# Minibinder variants against a bacterial DNA alkylation repair enzyme

Target, a bacterial DNA alkylation repair enzyme: MTTNYTKYANTLKQHLIDLSTPGKAEASRRYFPHGIVCVGANAADIKFVVKHFLESYPKLTPEQLLAITETVLERAEYSEEKMVAYGLINKQVKKHYDDTLLQRFRYWLENYANNWALVDDLCIKTLFNFLMARPHLIEHTKDWAHSDVSWCRRASNVAWVKFIKRKIGKTEYTLDKKLIFENCTLLLSDQDEFVQKSIGWLLKVTTAEHEQDVLAFIEKNAKNMPRGTIRYALEKVDPEVRLKVLRG

Starting minibinder: SEAREKAKELKDKLSDEEKKLIRKALPDGVDMVDVIEKYDLLGTAGSDPPYLSYYIVNIGDFDDDKDDD

In silico complex, binder last:
């Protein structure tokens, strides 16, 4: 029998509203020309709501927190509510849950993410921490590139931006560069602008480790790449090299 | 350092309004150049000022590999 967590969802929503202002909502809307439903809470407000909730209910188990996250996501009116929901489990995902949580992250991206900030927030925070504890799953997000939902396809690239080469525990992890370029190739013709920007972002961070391979990829595919994506990919590269590529 | 000089250049591209939003979001005494350097070194977002300020103000800290106690 499913426990009803509606009271917790309502408590979190009201706390967000109490901290929100119309000015912060308007400032946020400027970054979403295609729209966002937001109440006007910033990152500090969201962190405070999560912290206060966890301190107020210290006996909630990791499983109950995940169930509350699912309840908040399903009921959410505002984008900030979804960021709160991800935040509720962020400190739990390294030590608790199992590999099947990855399937829930995909479900949330396909059903509850409706702007680029929700994708990025999930990918660079809670999902990132989950994968740091489970490096064997990092490559599994490649399947997200086949989703019918553009936000999930964007997430296939954004999930990897912190994993090009990094320390995980006491070992050094390096994402297989073949997977990076295969994913970018698969998405080159994607019509969604935020999927295209995710290609630029992933290639940009890839230049730190594989600059010559990124340049070769762009040279091979330039006719099929938006110029903005190429410029984004080359932001960290020597300006003279970038200029030559963009002229070509 | 090269990374810090790049962060100063990025700060200079921000509008006065964006700088005000970032200042309000950061704790007192935190150097804005240090924060921009952190976000730029991580490669989190493009150099375009609107997205840089949004990440700092509305997405916030990026967890590194620090564990909870």
């Amino acid at each position: 029998m499913t426990t009803n967590y509606t009271k917790y969802a309502n408590t979190l929503k009201q706390h967000l509203i109490d901290l929100s202002t119309p000015g912060k909502a308007e400032a946020s809307r400027r970054y979403f020309p295609h729209g966002i439903v937001c109440v006007g809470a910033n990152a500090a407000d969201i962190k405070f709501v999560v912290k206060h909730f966890l301190e107020s209910y210290p006996k909630l188990t990791p499983e109950q927190l995940l169930a509350i996250t699912e309840t908040v996501l399903e009921r959410a009116e505002y984008s900030e509510e979804k960021m709160v929901a991800y935040g509720l489990i962020n400190k739990q995902v390294k030590k608790h849950y199992d590999d099947t949580l990855l399937q829930r992250f995909r479900y949330w991206l396909e059903n509850y993410a409706n702007n680029w900030a929700l994708v990025d927030d999930l990918c660079i925070k809670t999902l990132f921490n989950f994968l740091m504890a489970r490096p064997h799953l990092i490559e599994h997000t490649k399947d997200w590139a086949h989703s019918d939902v553009s936000w999930c396809r964007r997430a296939s690239n954004v999930a990897w931006v912190k994993f090009i080469k990094r320390k995980i525990g006491k070992t050094e992890y390096t994402l297989d560069k073949k997977l990076i370029f295969e994913n970018c190739t698969l998405l080159l013709s994607d019509q969604d602008e935020f999927v295209q920007k995710s290609i630029g972002w992933l290639l940009k961070v890839t230049t730190a480790e594989h600059e010559q391979d990124v340049l070769a990829f762009i040279e091979k595919n330039a006719k099929n790449m938006p110029r903005g994506t190429i410029r984004y990919a080359l932001e960290k590269v020597d300006p003279e090299v970038r200029l030559k590529v963009l002229r070509g | 350092s090269e990374a810090r000089e790049k962060a100063k250049e990025l700060k200079d591209k921000l509008s006065d309004e964006e700088k005000k939003l970032i200042r309000k979001a950061l704790p007192d005494g935190v150097d804005m150049v240090d924060v921009i350097e952190k976000y730029d070194l991580l490669g989190t977002a493009g150099s375009d000022p609107p997205y840089l300020s949004y990440y700092i103000v509305n997405i916030g800290d990026f967890d590194d590999d620090k564990d909870d106690d």

All structures and effects described here came from computation, not experiment.

## 1. T44V and S53V

T44V with S53V improved predicted binding. In the binder's loop, V44 kept threonine's contact with target W201, while V53 in helix 4 traded a hydrogen bond to target Y31 for packing. Binder L42 also gained contact with W201. Both aromatic rings may prefer nonpolar neighbours, though neither replacement was tested alone. This mutant became the parent.

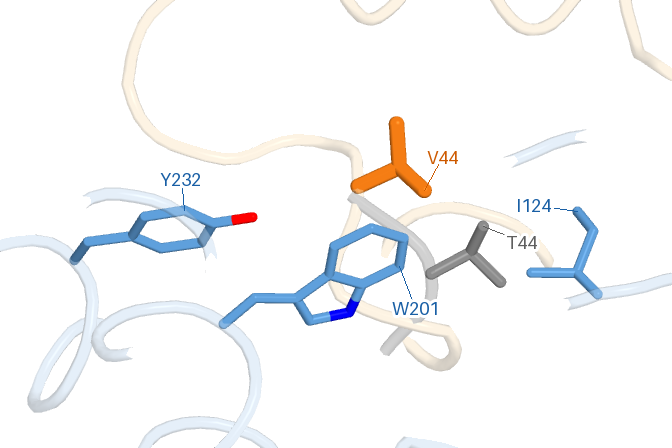
T44V near target I124, W201 and Y232, with the old side chain gray, the new one orange and target residues blue. Each close-up shows one of several predicted models, with close polar atoms joined by dashes; the text follows the consensus of the predictions, so the two can differ.

## 2. L41S and Y55L

Introducing L41S and Y55L sharply lowered predicted affinity. In the parent, L41 in helix 3 only grazed the target, whereas Y55 in helix 4 lay against target W116, D120 and I124. The mutant could not be placed reliably, so the lost aromatic ring is only a plausible cause.

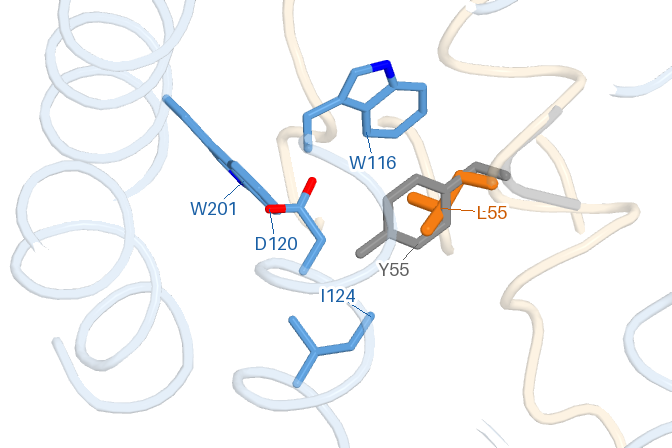
Y55L with target W116, D120, I124 and W201.

## 3. G43S and V44W

In a word, the prediction for G43S with V44W was worse. The loop's new tryptophan reached target W116, R154, F194, K197 and Y232 as well as W201, and hydrogen-bonded to D120. However, binder position 43 switched its backbone hydrogen bond from target Y232 to K204, and binder L42 lost its hold on W201. The added bulk may have displaced the loop.

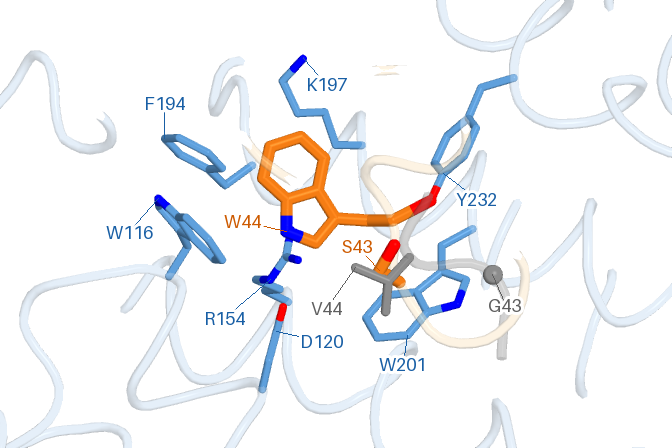
V44W and G43S with target residues including W116, D120, W201 and Y232.

## 4. A3E and A25F

With A3E and A25F, affinity was estimated to be far below the parent's. Neither alanine, in binder helices 1 and 2, touched the target consistently, and the mutant had no dependable pose. Contacts did not explain the loss.

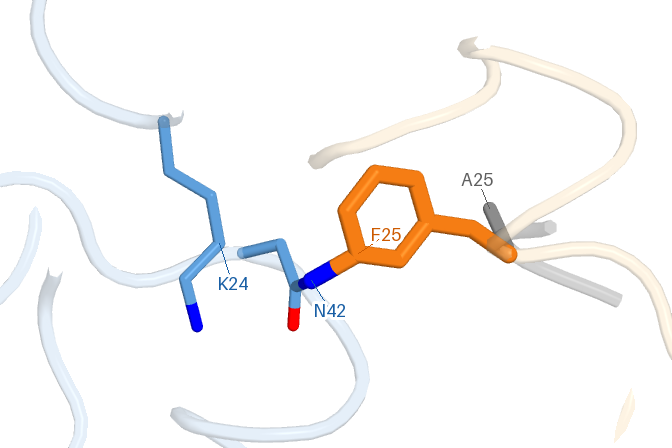
A25F with target K24 and N42.

## 5. E17S and L41I

For E17S with L41I, the computed verdict was a large loss. Binder E17 in helix 2 had formed a salt bridge with target R30, and binder L41 had brushed target V205 and K236. Removing the charge or putting a β-branched residue in a helix could have hurt, but no reliable model of the complex emerged.

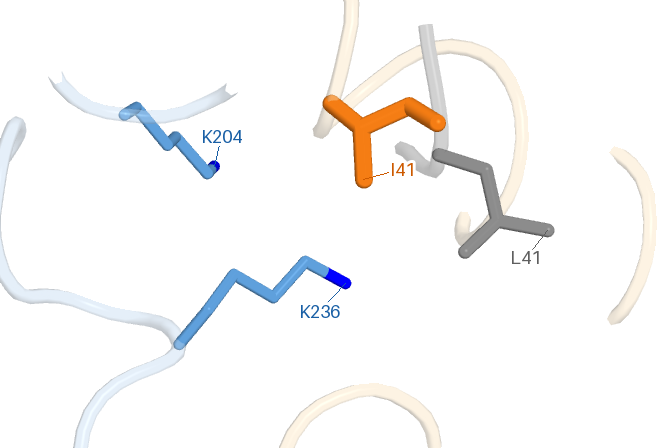
L41I with target K204 and K236.

## 6. K6R and K66D

K6R with K66D strengthened the modelled interaction. In the binder's tail, D66 formed a salt bridge with target R166, where lysine had made no lasting contact. R6 in binder helix 1 came close to target K236, a like charge. The new bridge may have outweighed that repulsion, and both replacements were carried forward.

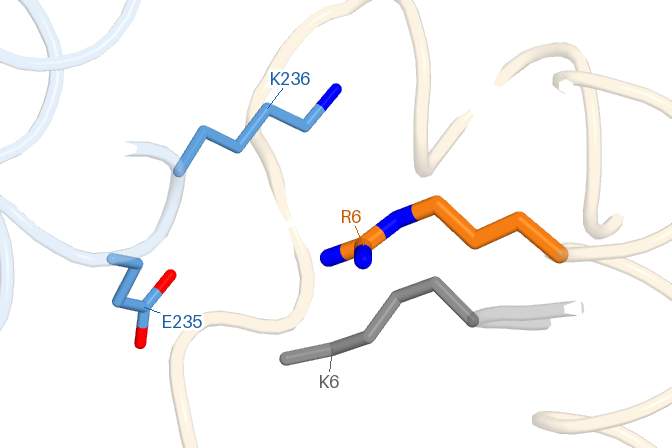
K6R with target E235 and K236.

## 7. Y55W and D65M

Y55W with D65M weakened predicted binding. Binder W55 still lay against target W116, D120 and W201, but lacked tyrosine's hydrogen bond to D120. M65 in the tail gained packing against target I124, K125 and F128. The extra nonpolar contact apparently did not offset the lost bond and reduced packing by binder L42 and F62.

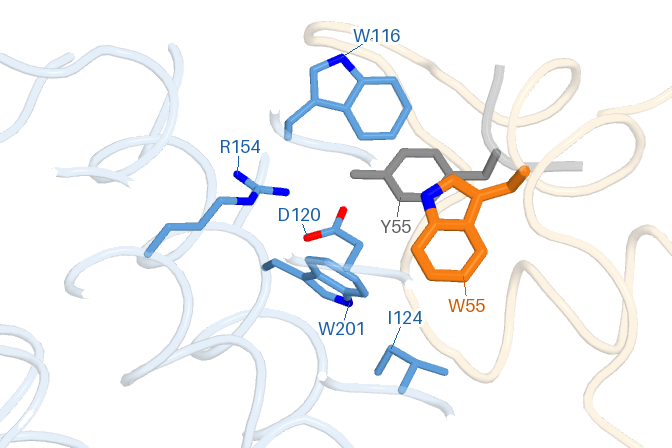
Y55W with target W116, D120, I124, R154 and W201.

## 8. P50F and F62Y

Introducing P50F and F62Y raised predicted affinity. In binder helix 4, F50 settled against target R30 and Y31, where proline had made no consistent contact, and neighbouring Y51 also reached Y31. Y62 in the tail gave up phenylalanine's packing against target I124 and K125. The contacts suggest a gain around Y31, although the replacements were not separated. This mutant became the parent.

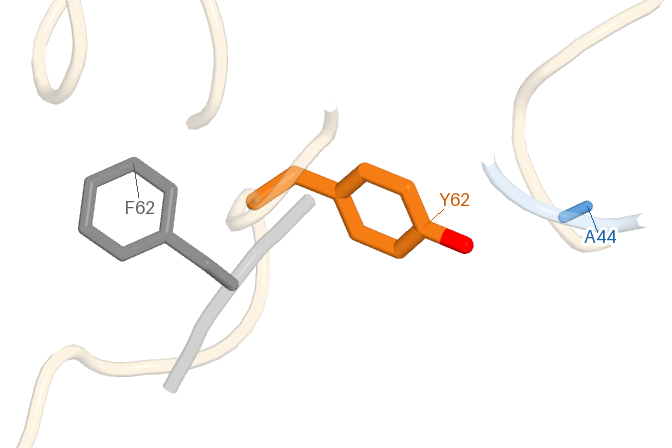
F62Y near target A44, with the old binder laid onto the new pose.

## 9. G43I and F50Q

G43I with F50Q was, in short, predicted to be far worse. Binder I43 touched target W201, but its backbone bonded to target K204 instead of Y232, as serine's had. Binder Q50 kept contact with target Y31 but lost R30. The loop may need glycine's flexibility, and glutamine probably covered this surface less well than a ring.

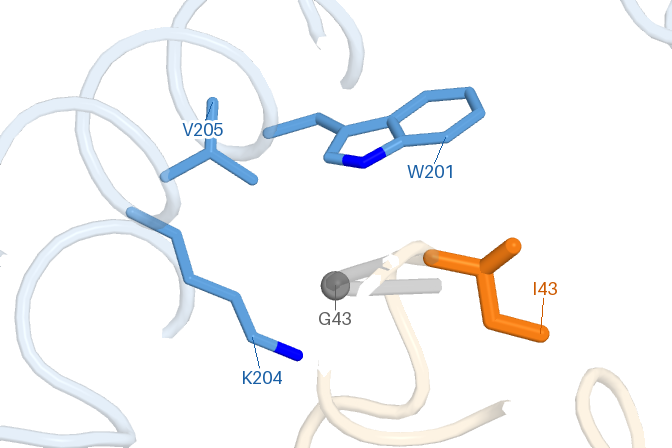
G43I with target W201, K204 and V205.

## 10. Y55M and G60P

The affinity of the Y55M and G60P mutant was estimated to be lower than the parent's. Binder M55 touched target D120 without hydrogen-bonding to it and lost target W116 and W201. P60, just past helix 4, gained contact with target I46 and K47, which seemingly could not make up for the tyrosine.

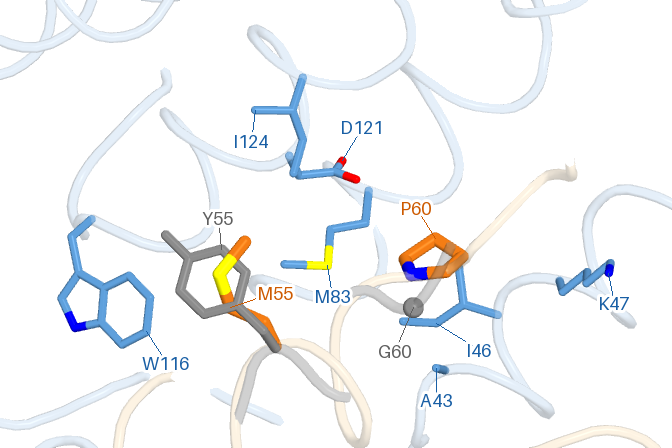
Y55M and G60P with target residues including I46, K47, W116 and I124.

## 11. L42W and G46I

The computed verdict on L42W with G46I was a heavy loss. W42 in binder helix 3 kept contact with target K162 and the backbone hydrogen bond to target W201, but lost leucine's packing against that ring. Binder I46 only skimmed the target, so it may have restricted the loop for little return.

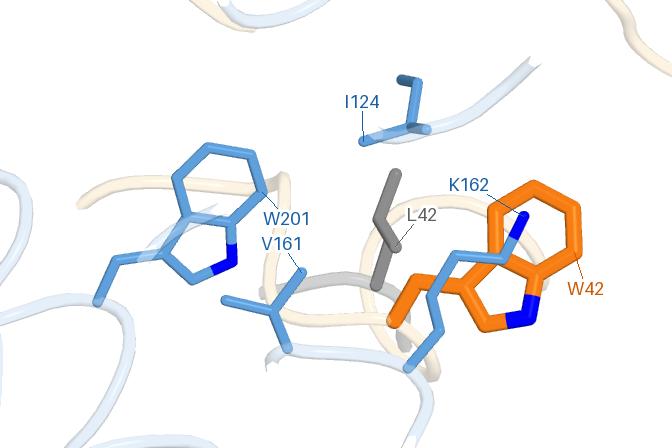
L42W with target I124, V161, K162 and W201.

## 12. A45S and D67F

A45S with D67F left the predicted interaction about the same. S45 in the binder's loop gained a backbone hydrogen bond to target K204, while tail position 67 stayed peripheral. Binder Y55 lost contact with target W201, so small effects may have cancelled. The parent was retained.

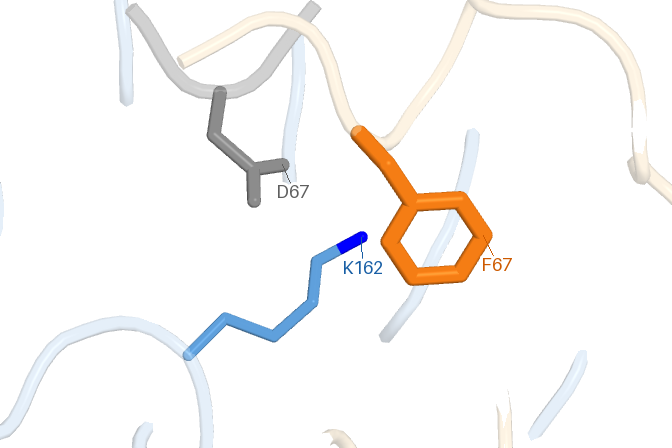
D67F near target K162, with the old binder laid onto the new pose.

## 13. L42F and V53K

L42F with V53K greatly weakened predicted binding. Binder F42 rested against target V161, K162 and W201 but lost the backbone hydrogen bond to W201. Binder K53 still touched target Y31, yet brought a charge to a previously nonpolar contact. Either change could have been costly.

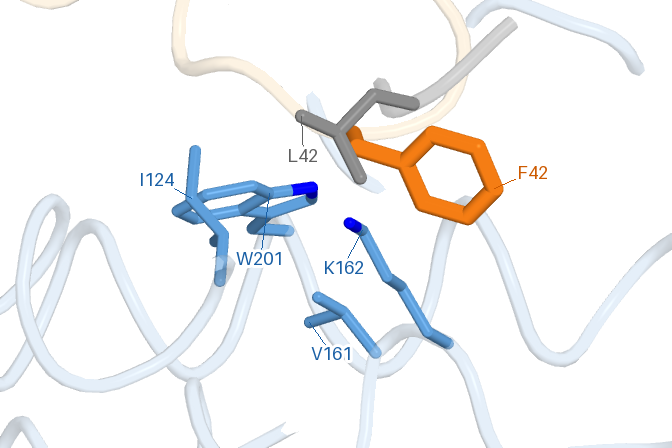
L42F with target I124, V161, K162 and W201.

## 14. I56Y and N58H

Introducing I56Y and N58H into helix 4 lowered predicted affinity steeply. Binder Y56 scarcely reached target A43. Binder H58 pressed against target S28 and F32 without asparagine's hydrogen bond to S28. Binder F50, V53 and Y54 also lost contacts, suggesting that the helix sat less snugly.

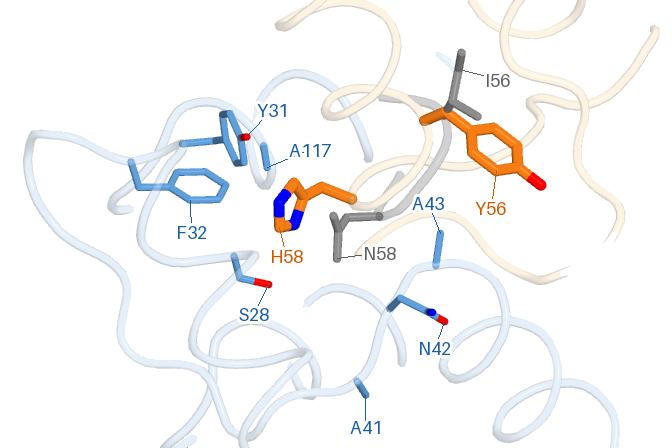
N58H and I56Y with target residues including S28, Y31, F32 and A43.

## 15. Y54M and I59W

Put briefly, Y54M with I59W was predicted to be far worse. In the parent's helix 4, Y54 spanned target S28, Y31, F32, W116 and A117, while I59 fitted against target A117 and D121. Methionine lacks that broad ring and tryptophan may have been too large, but the mutant's placement was too uncertain to tell.

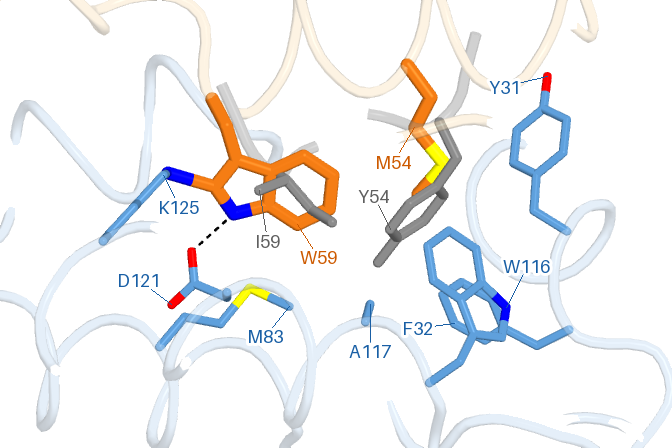
I59W and Y54M with target residues including Y31, F32, W116, A117 and D121.

## 16. P27K and S47E

With P27K and S47E, estimated affinity fell far below the parent's. Both sat in binder loops, where P27 had no regular target contact and S47 lightly touched target E235. Glutamate might have repelled E235, or losing proline might have loosened the binder, but there was no trustworthy pose to support either idea.

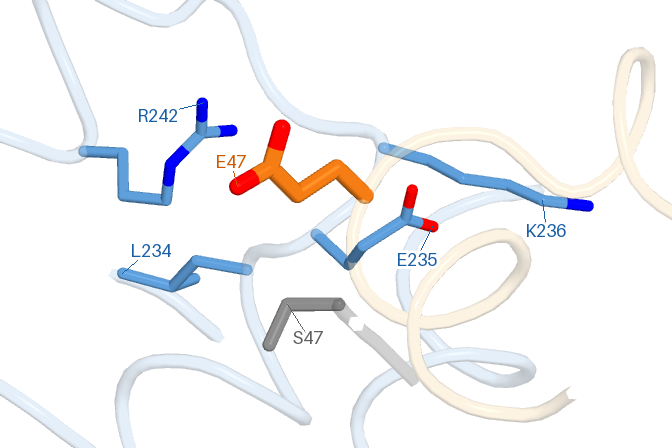
S47E near target L234, E235, K236 and R242, with the mutant laid onto the earlier design's pose.

## The best design

Mutant 8 ranked best, carrying K6R, T44V, P50F, S53V, F62Y and K66D. It was predicted to bind far better than the start, with a confidently modelled interface.

Final sequence: SEARERAKELKDKLSDEEKKLIRKALPDGVDMVDVIEKYDLLGVAGSDPFYLVYYIVNIGDYDDDDDDD

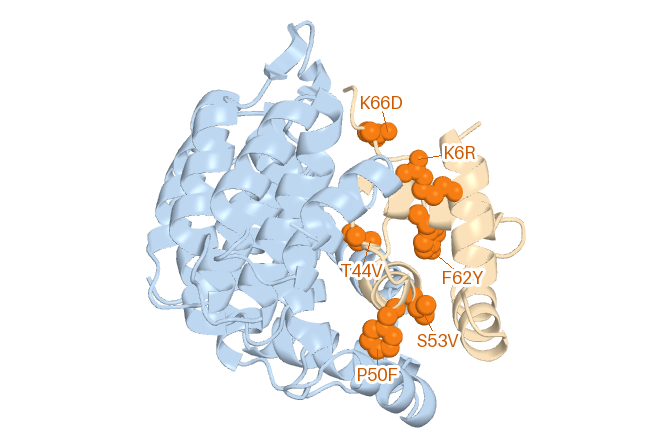
The final complex, with the target pale blue, the binder pale orange and side chains that differ from the start as orange spheres.

## What this target wants from a binder

The predictions favored an aromatic and nonpolar face on binder helix 4: F50, Y51, V53 and Y54 around target Y31, and I59 against target A117. They also favored two polar anchors, binder Y55 bonded to target D120 and binder N58 to target S28. Mutants with leucine, tryptophan or methionine at 55 all ranked lower.

Near target W201, the models preferred modest binder side chains: leucine at 42, glycine at 43 and valine at 44. In the tail, an acidic residue at 66 suited target R166.

Because replacements came in pairs, each preference is an inference. Together, the predictions argued against bulky residues at binder positions 42–44, 46 and 59, charges at 47 and 53, and trading the anchoring hydrogen bonds for extra packing.